# Substitutions in a minibinder against a Suillineae glutaredoxin domain

The binder covered a surface of loops and neighbouring helices on the target, a glutaredoxin domain-containing protein from Suillineae. The patch combined aromatic side chains, exposed backbone and a few charged groups.

Target sequence: MDSKQIQEFVDNSLKDNGLVVFIRTSPSCYFCQQALRFLRQYPELHGKSIDLSETGEQQAIISYLGSLPGSAPTFPRVFANKELIGGYSDLESLGVSGIKAIIQKV

Starting sequence of the 67-residue minibinder: MALHRNYSEREMRRVARRVERRALRLGLPGMALMRILEAIFGPAMIRRNERWINRLQDRYERARARQ

This is the structural model for those sequences.
């Protein structure tokens, strides 16, 4: 994929989903597993997980995510209403009520 | 949350690096290392230090790959 296709993939994922979590499974990622568990516990959030462990595209997507306002590219990366909210600790701290408030913002 | 103590951030880093080195010698999977760290520090401490713990995990996985 070229850089425009990478940008469109990410932007469309964020556009189509109120809550998006970018994860990796190779190498292992403890906080990614915790984020996935959180999404399973609260299916009413309709969270979308995107696993970037595919070679080639993983690095390009990580680079693009790192260019967005917020922080260094670490995993997991949590977006709500198209905005970076942080990692797993931010997801847990906000909880279901906090995330719903962000997703439902006009 | 039964067994963790109050650790300063500096103490956590020191203990975590020691555990990391031992885990590497034993060839433990990265998730096993993380379960050990969670048991020592508790989930709240681990969450508060997510960025540092993530960097430690990345270093560990790279070191394992070289073995």
């Amino acid at each position: 994929m070229d850089s425009k296709q990478i940008q469109e993939f990410v932007d469309n994922s964020l556009k189509d989903n109120g809550l998006v979590v970018f994860i990796r499974t190779s190498p292992s990622c403890y906080f990614c597993q915790q984020a996935l568990r959180f999404l399973r516990q609260y299916p009413e959030l309709h969270g979308k997980s995107i696993d970037l462990s595919e070679t080639g595209e993983q690095q390009a997507i990580i680079s693009y995510l790192g260019s967005l306002p917020g922080s260094a590219p670490t995993f997991p990366r949590v977006f709500a209403n198209k905005e970076l909210i942080g990692g797993y600790s931010d997801l847990e701290s906000l909880g279901v009520s906090g995330i719903k408030a962000i997703i439902q913002k006009v | 949350m039964a067994l963790h103590r109050n650790y300063s951030e500096r103490e956590m880093r020191r203990v975590a690096r020691r555990v990391e080195r031992r885990a590497l010698r034993l060839g433990l999977p990265g998730m096993a290392l993380m379960r050990i760290l969670e048991a020592i520090f508790g989930p709240a401490m681990i969450r508060r230090n997510e960025r540092w713990i993530n960097r430690l995990q990345d270093r560990y996985e790279r070191a394992r790959a070289r073995q």

In the starting complex, binder helix 2 lay against target S28 and Y30. Binder helix 3 crossed target F31, reaching target Y88, S89 and E92 at one end and the target loop around R24 and P27 at the other. Every structure and every effect on binding described here was computed from a model of the interface, and none was measured. Each substitution was made in the binder and compared with the parent sequence, meaning the best design up to that point.

## Trial 1: Q57→H

Predicted engagement of the target by the Q57→H variant waned. In helix 3, Q57 had formed a hydrogen bond to the backbone of target Y30. Histidine kept that bond and added packing against target S28, C29 and Y30, while binder R47 gained a salt bridge to target E92. These added contacts did not explain the decline, although a rigid ring may have suited the site less well than a flexible chain. Q57 was retained.

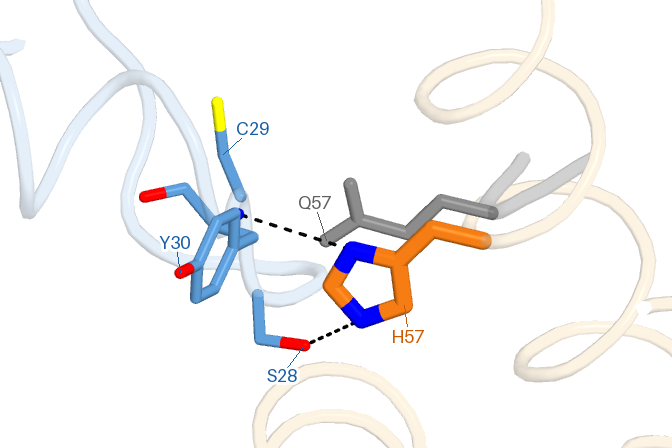
Binder Q57→H beside target S28, C29 and Y30, with the old side chain in gray, the new one in orange and target residues in blue. Dashes in these pictures mark polar contacts in a single prediction; the text follows the consensus of the predictions, so the two can differ.

## Trial 2: E61→Q

E61→Q was evaluated, and the result was predicted to bind more tightly than the parent sequence. E61, in helix 3, had rested on target P27 and hydrogen-bonded to target S28. Glutamine stayed against P27 and bonded to target R24 and the S28 backbone. An amide can donate hydrogen bonds as well as accept them, which may have matched this loop better than a carboxylate did. Q61 was carried forward.

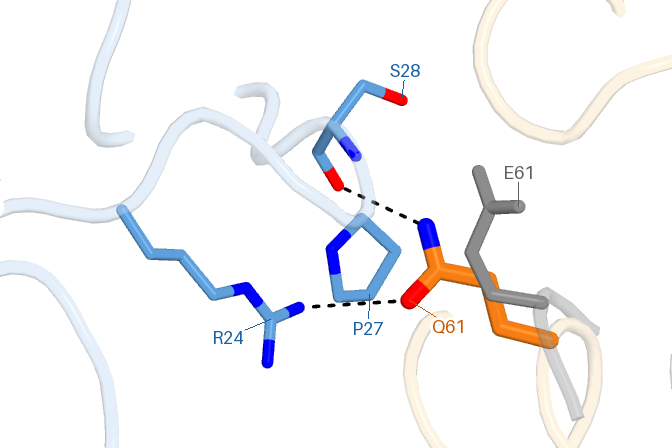
Binder E61→Q with target R24, P27 and S28.

## Trial 3: N54→P

The short version for N54→P: likely much worse binding. From helix 3, N54 had contacted target F31 and hydrogen-bonded to the backbone of target F75. The proline variant could not be placed reliably on the target. Proline has no side-chain amide and disrupts helical hydrogen bonding, so it probably cost both a polar anchor and local structure. N54 stayed.

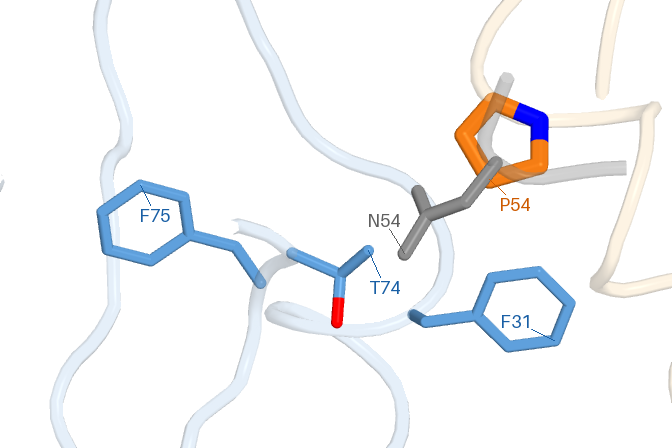
Binder N54→P near target F31, T74 and F75.

## Trial 4: R47→N

Modelled engagement of the target persisted essentially unchanged with R47→N. The helix 3 arginine had lain against target Y88, S89 and E92. Asparagine kept the Y88 contact and hydrogen-bonded to E92, suggesting that neither a long side chain nor a positive charge was required here. The substitution was not adopted.

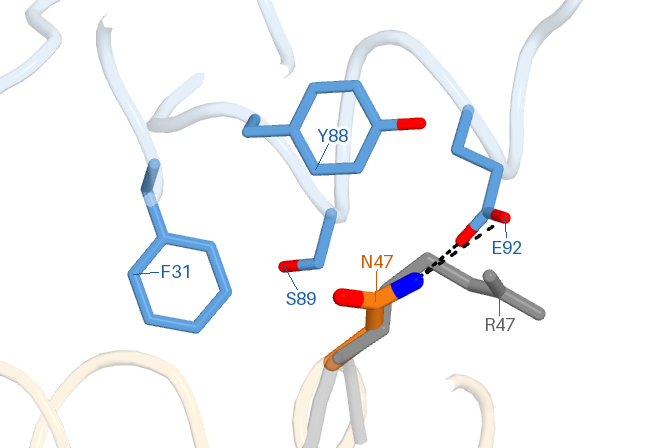
Binder R47→N with target F31, Y88, S89 and E92.

## Trial 5: R47→K

This trial examined R47→K, which gave a looser predicted binder than the parent sequence. Lysine touched target Y88, S89 and E92, as arginine had, and added a salt bridge to E92. The contacts left the loss unexplained, but they showed that a new charge pair did not guarantee a better prediction. R47 was kept.

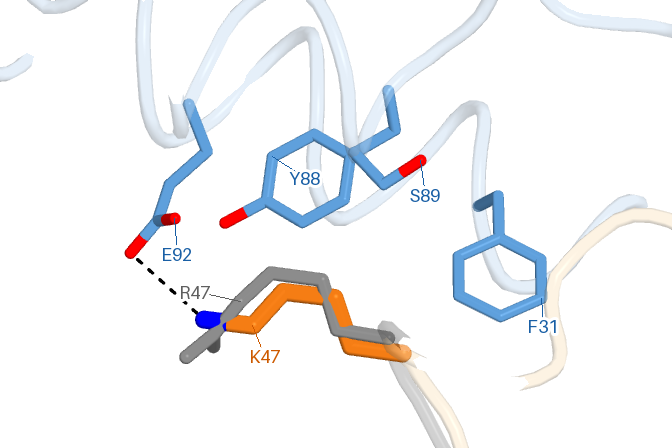
Binder R47→K with target F31, Y88, S89 and E92.

## Trial 6: E50→I

For E50→I, the prediction in brief was far weaker binding. E50, in helix 3, had nestled against target F31, G87, Y88 and S89, hydrogen-bonding to the backbone of Y88 and S89 and to the S89 side chain. With isoleucine, no dependable binding arrangement emerged. Its hydrocarbon side chain could supply none of those bonds, a likely reason for the loss. The parent sequence stood.

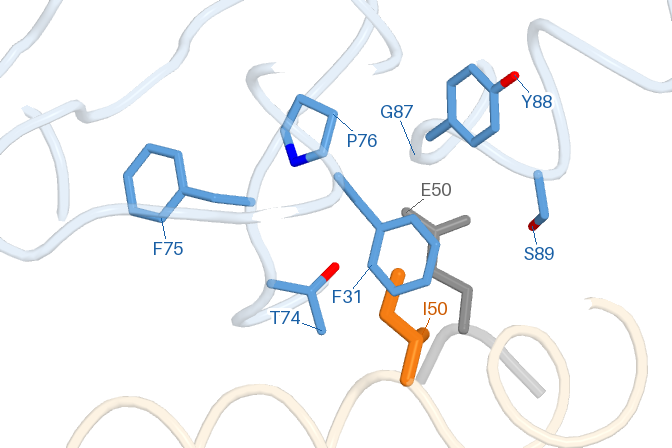
Binder E50→I among target residues including F31, G87, Y88 and S89.

## Trial 7: E50→V

Computed engagement of the target fell sharply with E50→V. The glutamate's bonds to target Y88 and S89 gave way to a complex too uncertain to interpret. Valine is smaller than isoleucine but also nonpolar, so excess bulk seemed an unlikely explanation for these losses. The variant was set aside.

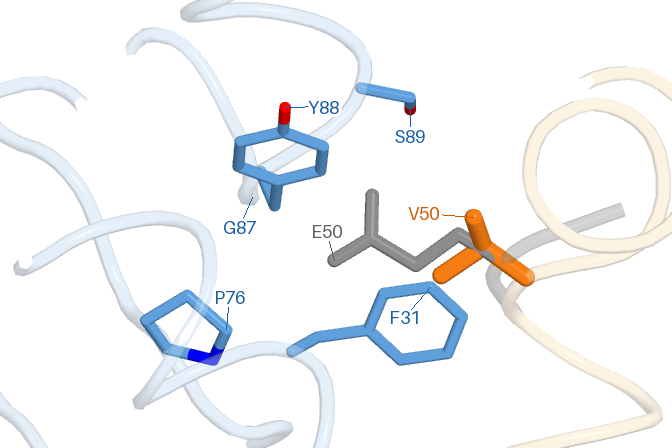
Binder E50→V with target F31, P76, G87, Y88 and S89.

## Trial 8: E50→M

When E50→M was evaluated, the binder was expected to hold the target far more loosely than the parent sequence did. Methionine is flexible, unbranched and comfortable in a helix, yet it too yielded no trustworthy complex. This pointed toward the missing polar bonds to target Y88 and S89, more than side-chain branching, as the shared problem. E50 remained.

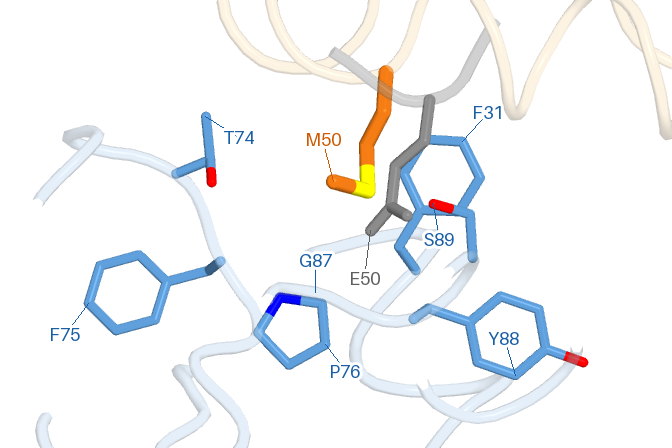
Binder E50→M among target residues including F31, F75, Y88 and S89.

## Trial 9: I53→P

The short version for I53→P: likely a large loss of binding. I53 had provided a hydrophobic contact from helix 3 to target F31, and with proline the binder's position became uncertain. Proline may have distorted the helix between binder E50 and N54, both of which bonded to target backbone. It was not carried forward.

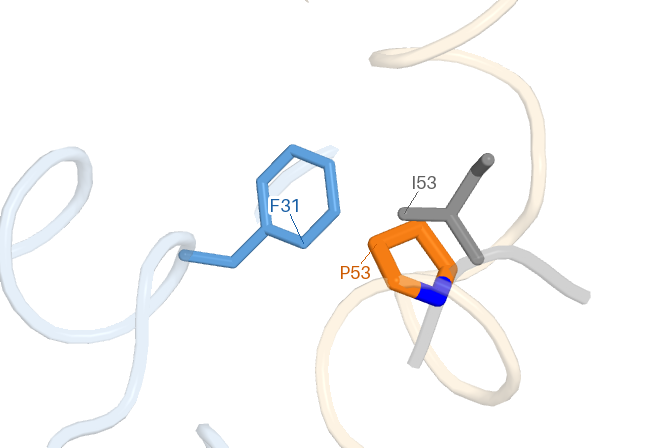
Binder I53→P beside target F31.

## Trial 10: R35→H

Predicted engagement of the target intensified with R35→H. In helix 2, R35 had made no consistent contact with the target, whereas histidine just grazed target Y30. A compact ring may have sat more easily beside the tyrosine than a long charged chain, though so light a contact was at best a partial explanation. H35 joined Q61 in the parent sequence.

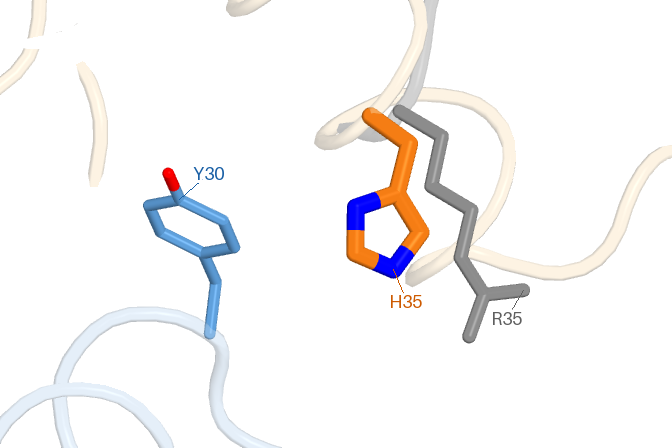
Binder R35→H beside target Y30.

## Trial 11: E38→Q

The substitution under evaluation was E38→Q, and it produced a looser modelled binder than the parent sequence. At this helix 2 position, both glutamate and glutamine hydrogen-bonded to target Y30. A carboxylate generally accepts a stronger bond from a tyrosine hydroxyl than a neutral amide does, which could account for the difference. E38 was retained.

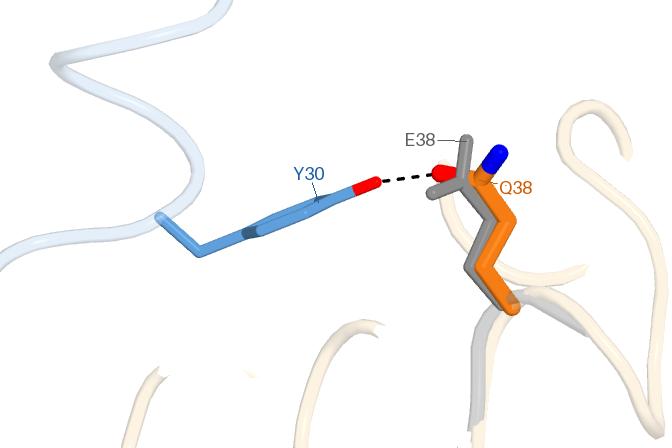
Binder E38→Q beside target Y30.

## Trial 12: Q57→E

In short, Q57→E likely left binding about the same. Glutamate preserved the glutamine's hydrogen bond to the target Y30 backbone and added packing on target C29 and Y30, while binder Q61 lost its bond to target R24. The gain and loss may have offset each other, with the site accepting either of these similarly shaped side chains. Q57 stayed.

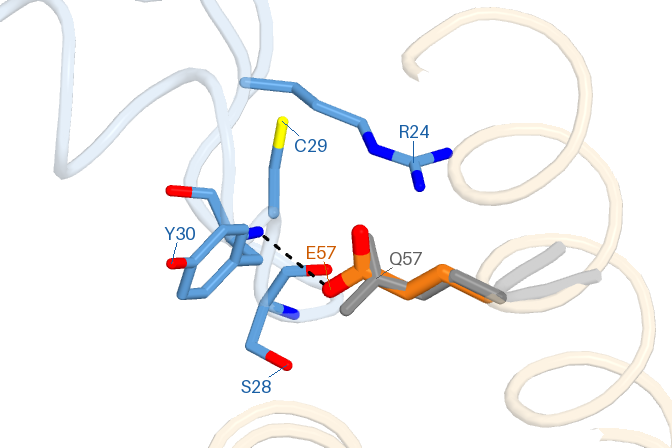
Binder Q57→E with target R24, S28, C29 and Y30.

## Trial 13: E38→I

Engagement of the target by the E38→I variant was predicted to drop steeply. Isoleucine had no way to reproduce the glutamate's hydrogen bond to target Y30, and the variant lacked a credible placement. Loss of the polar group was a plausible cause, perhaps compounded by branching close to the helix backbone. The parent sequence was unchanged.

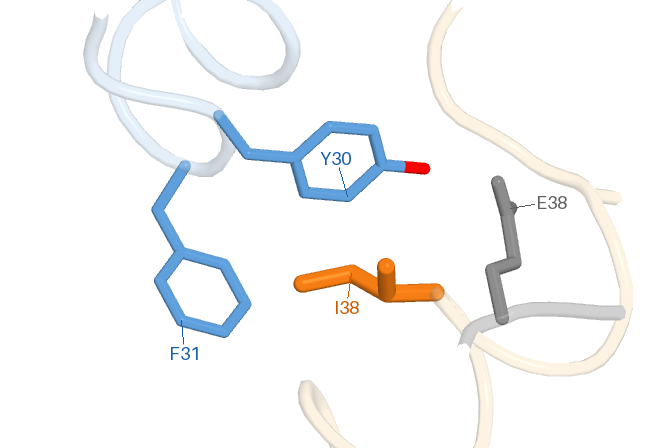
Binder E38→I with target Y30 and F31.

## Trial 14: E38→M

Evaluation of E38→M gave a far looser predicted binder than the parent sequence. Methionine lay against target Y30 in place of the hydrogen bond. Elsewhere, binder E50 lost its packing on target S89 and its proximity to target D90, and binder Q61 lost its bond to target R24. Together with the glutamine and isoleucine results, this suggested that position 38 needed a hydrogen-bond acceptor, preferably a charged one. E38 was kept.

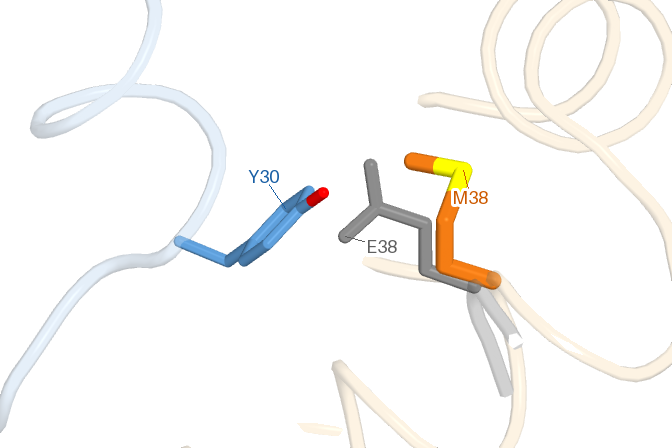
Binder E38→M beside target Y30.

## Trial 15: E50→Q

The short version for E50→Q: likely far worse binding. Glutamine nearly matches glutamate in shape and would have removed a like-charge pairing with target D90, yet no reliable complex was obtained. Target Y88 and S89 lay at the start of a helix, where exposed backbone NH groups typically favor a negative charge. A need for the carboxylate itself would fit the glutamine, isoleucine, valine and methionine results alike. E50 stayed.

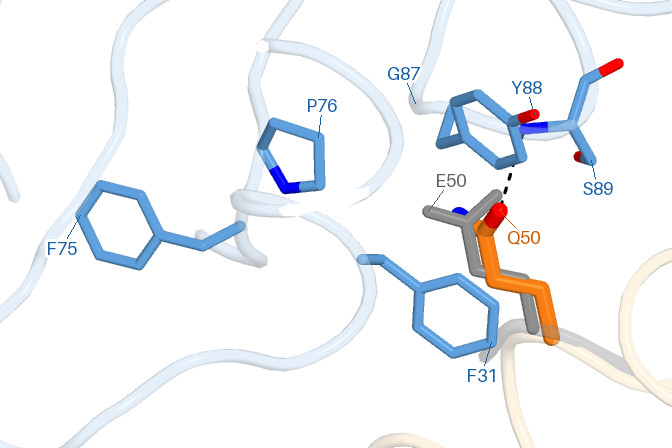
Binder E50→Q among target residues including F31, G87, Y88 and S89.

## Trial 16: I46→W

Modelled engagement of the target weakened with I46→W. Like isoleucine, tryptophan contacted target Y30 and F31 from helix 3. Binder H35 settled against Y30, but binder N54 lost its packing on F31, and binder E50 drew away from target S89 and D90 while keeping its hydrogen bonds. The bulky indole may have shifted how the helix was seated. I46 was retained.

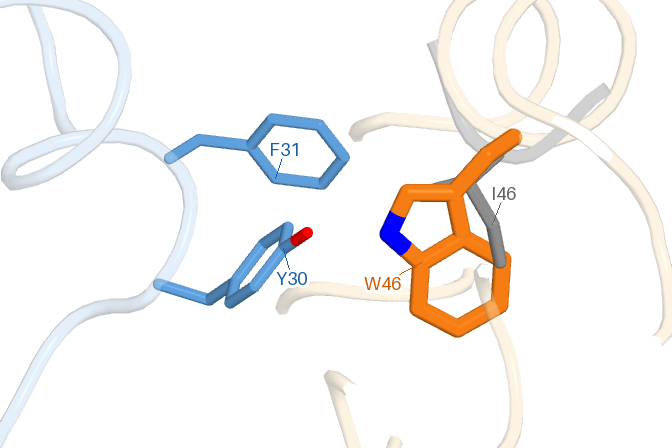
Binder I46→W with target Y30 and F31.

## Trial 17: I53→L

I53→L was evaluated, and the variant was a tighter predicted binder than the parent sequence. Leucine kept the contact with target F31. Binder M34 now reached F31 too, binder H35 leaned on target Y30, and binder Q57 gained a bond to the target S28 backbone. Binder R47 lost contact with target S89, binder Q61 lost its bond to target R24, and binder E50 no longer sat close to target D90. Leucine branches farther from the backbone and favors helices more than isoleucine, which may have let both helices fit better around the aromatic pair. L53 was carried forward.

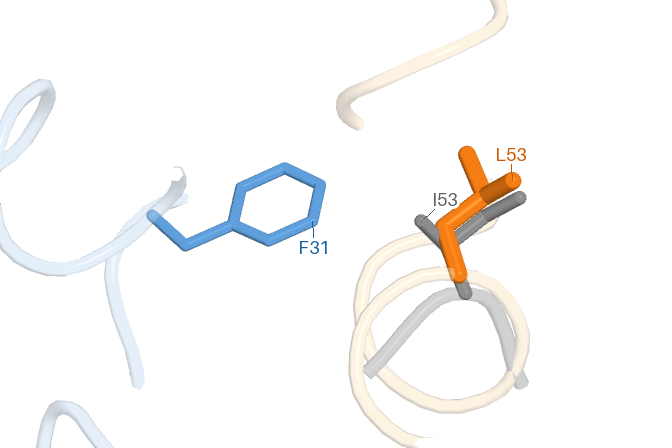
Binder I53→L beside target F31.

## Trial 18: R66→A

For R66→A, the prediction in brief was weaker binding. Neither residue made lasting contact with the target from this position near the end of helix 3. Binder Q61 gained packing on target P27, while binder Q57 lost its bond to the target S28 backbone. Direct contacts did not explain the result, though an indirect effect of charge was possible. R66 was kept.

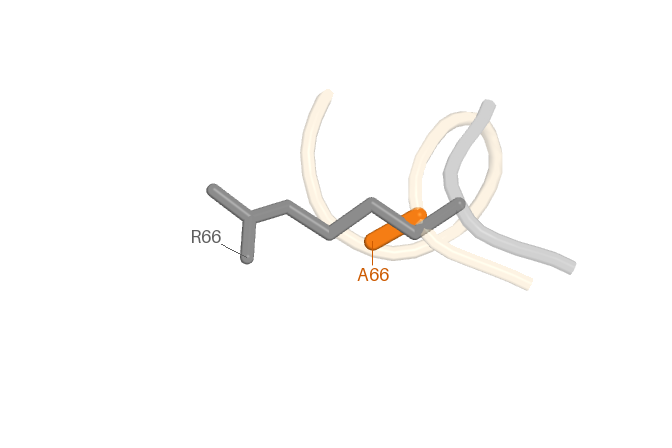
Binder R66→A, with no target residue close enough to be drawn.

## The resulting design

The highest-ranked design combined R35→H, I53→L and E61→Q. It was predicted to bind far better than the starting sequence, and its interface was modelled with confidence.

Its sequence: MALHRNYSEREMRRVARRVERRALRLGLPGMALMHILEAIFGPAMIRRNERWLNRLQDRYQRARARQ

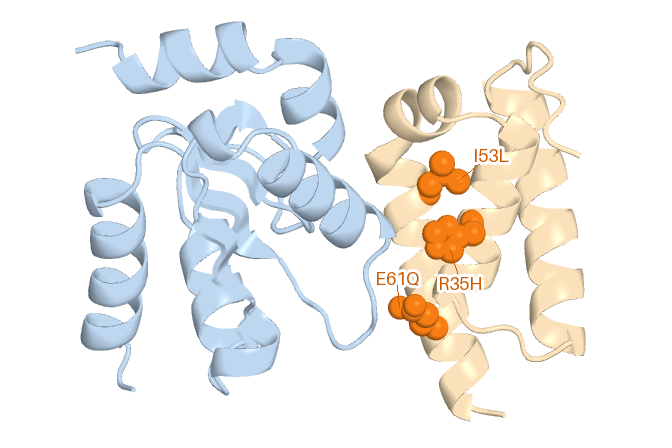
The whole final complex, with the target in pale blue, the binder in pale orange and the side chains that differ from the start as orange spheres.

## What the predictions favored against this target

Around target Y30 and F31, the predictions favored moderately sized hydrophobic side chains, supplied by binder M31, M34, I46 and L53, with H35 alongside Y30. Leucine was preferred to isoleucine at binder position 53, and isoleucine to tryptophan at 46.

Polar groups flanked this core. Binder position 50 called for glutamate, bonded to target Y88 and S89, and every replacement tried there was heavily penalized. Glutamate was also preferred at binder position 38, although its earlier bond to target Y30 was not evident in the final complex. Binder amides N54, Q57 and Q61 bonded to target backbone at F75, Y30 and S28. Glutamate was tolerated at 57, but glutamine did better at 61. Binder position 47, beside target Y88 and E92, accepted arginine or asparagine. Binder D58 formed a salt bridge with target R24 and binder R51 bonded to target S71, but like M31 and M34 they were never varied, so their importance remained untested.

The predictions argued against proline at binder positions 53 and 54, nonpolar or amide replacements at 38 and 50, histidine at 57, lysine at 47 and alanine at 66. Overall, they favored keeping the helices and carboxylate anchors intact while making modest changes of shape and polarity around them.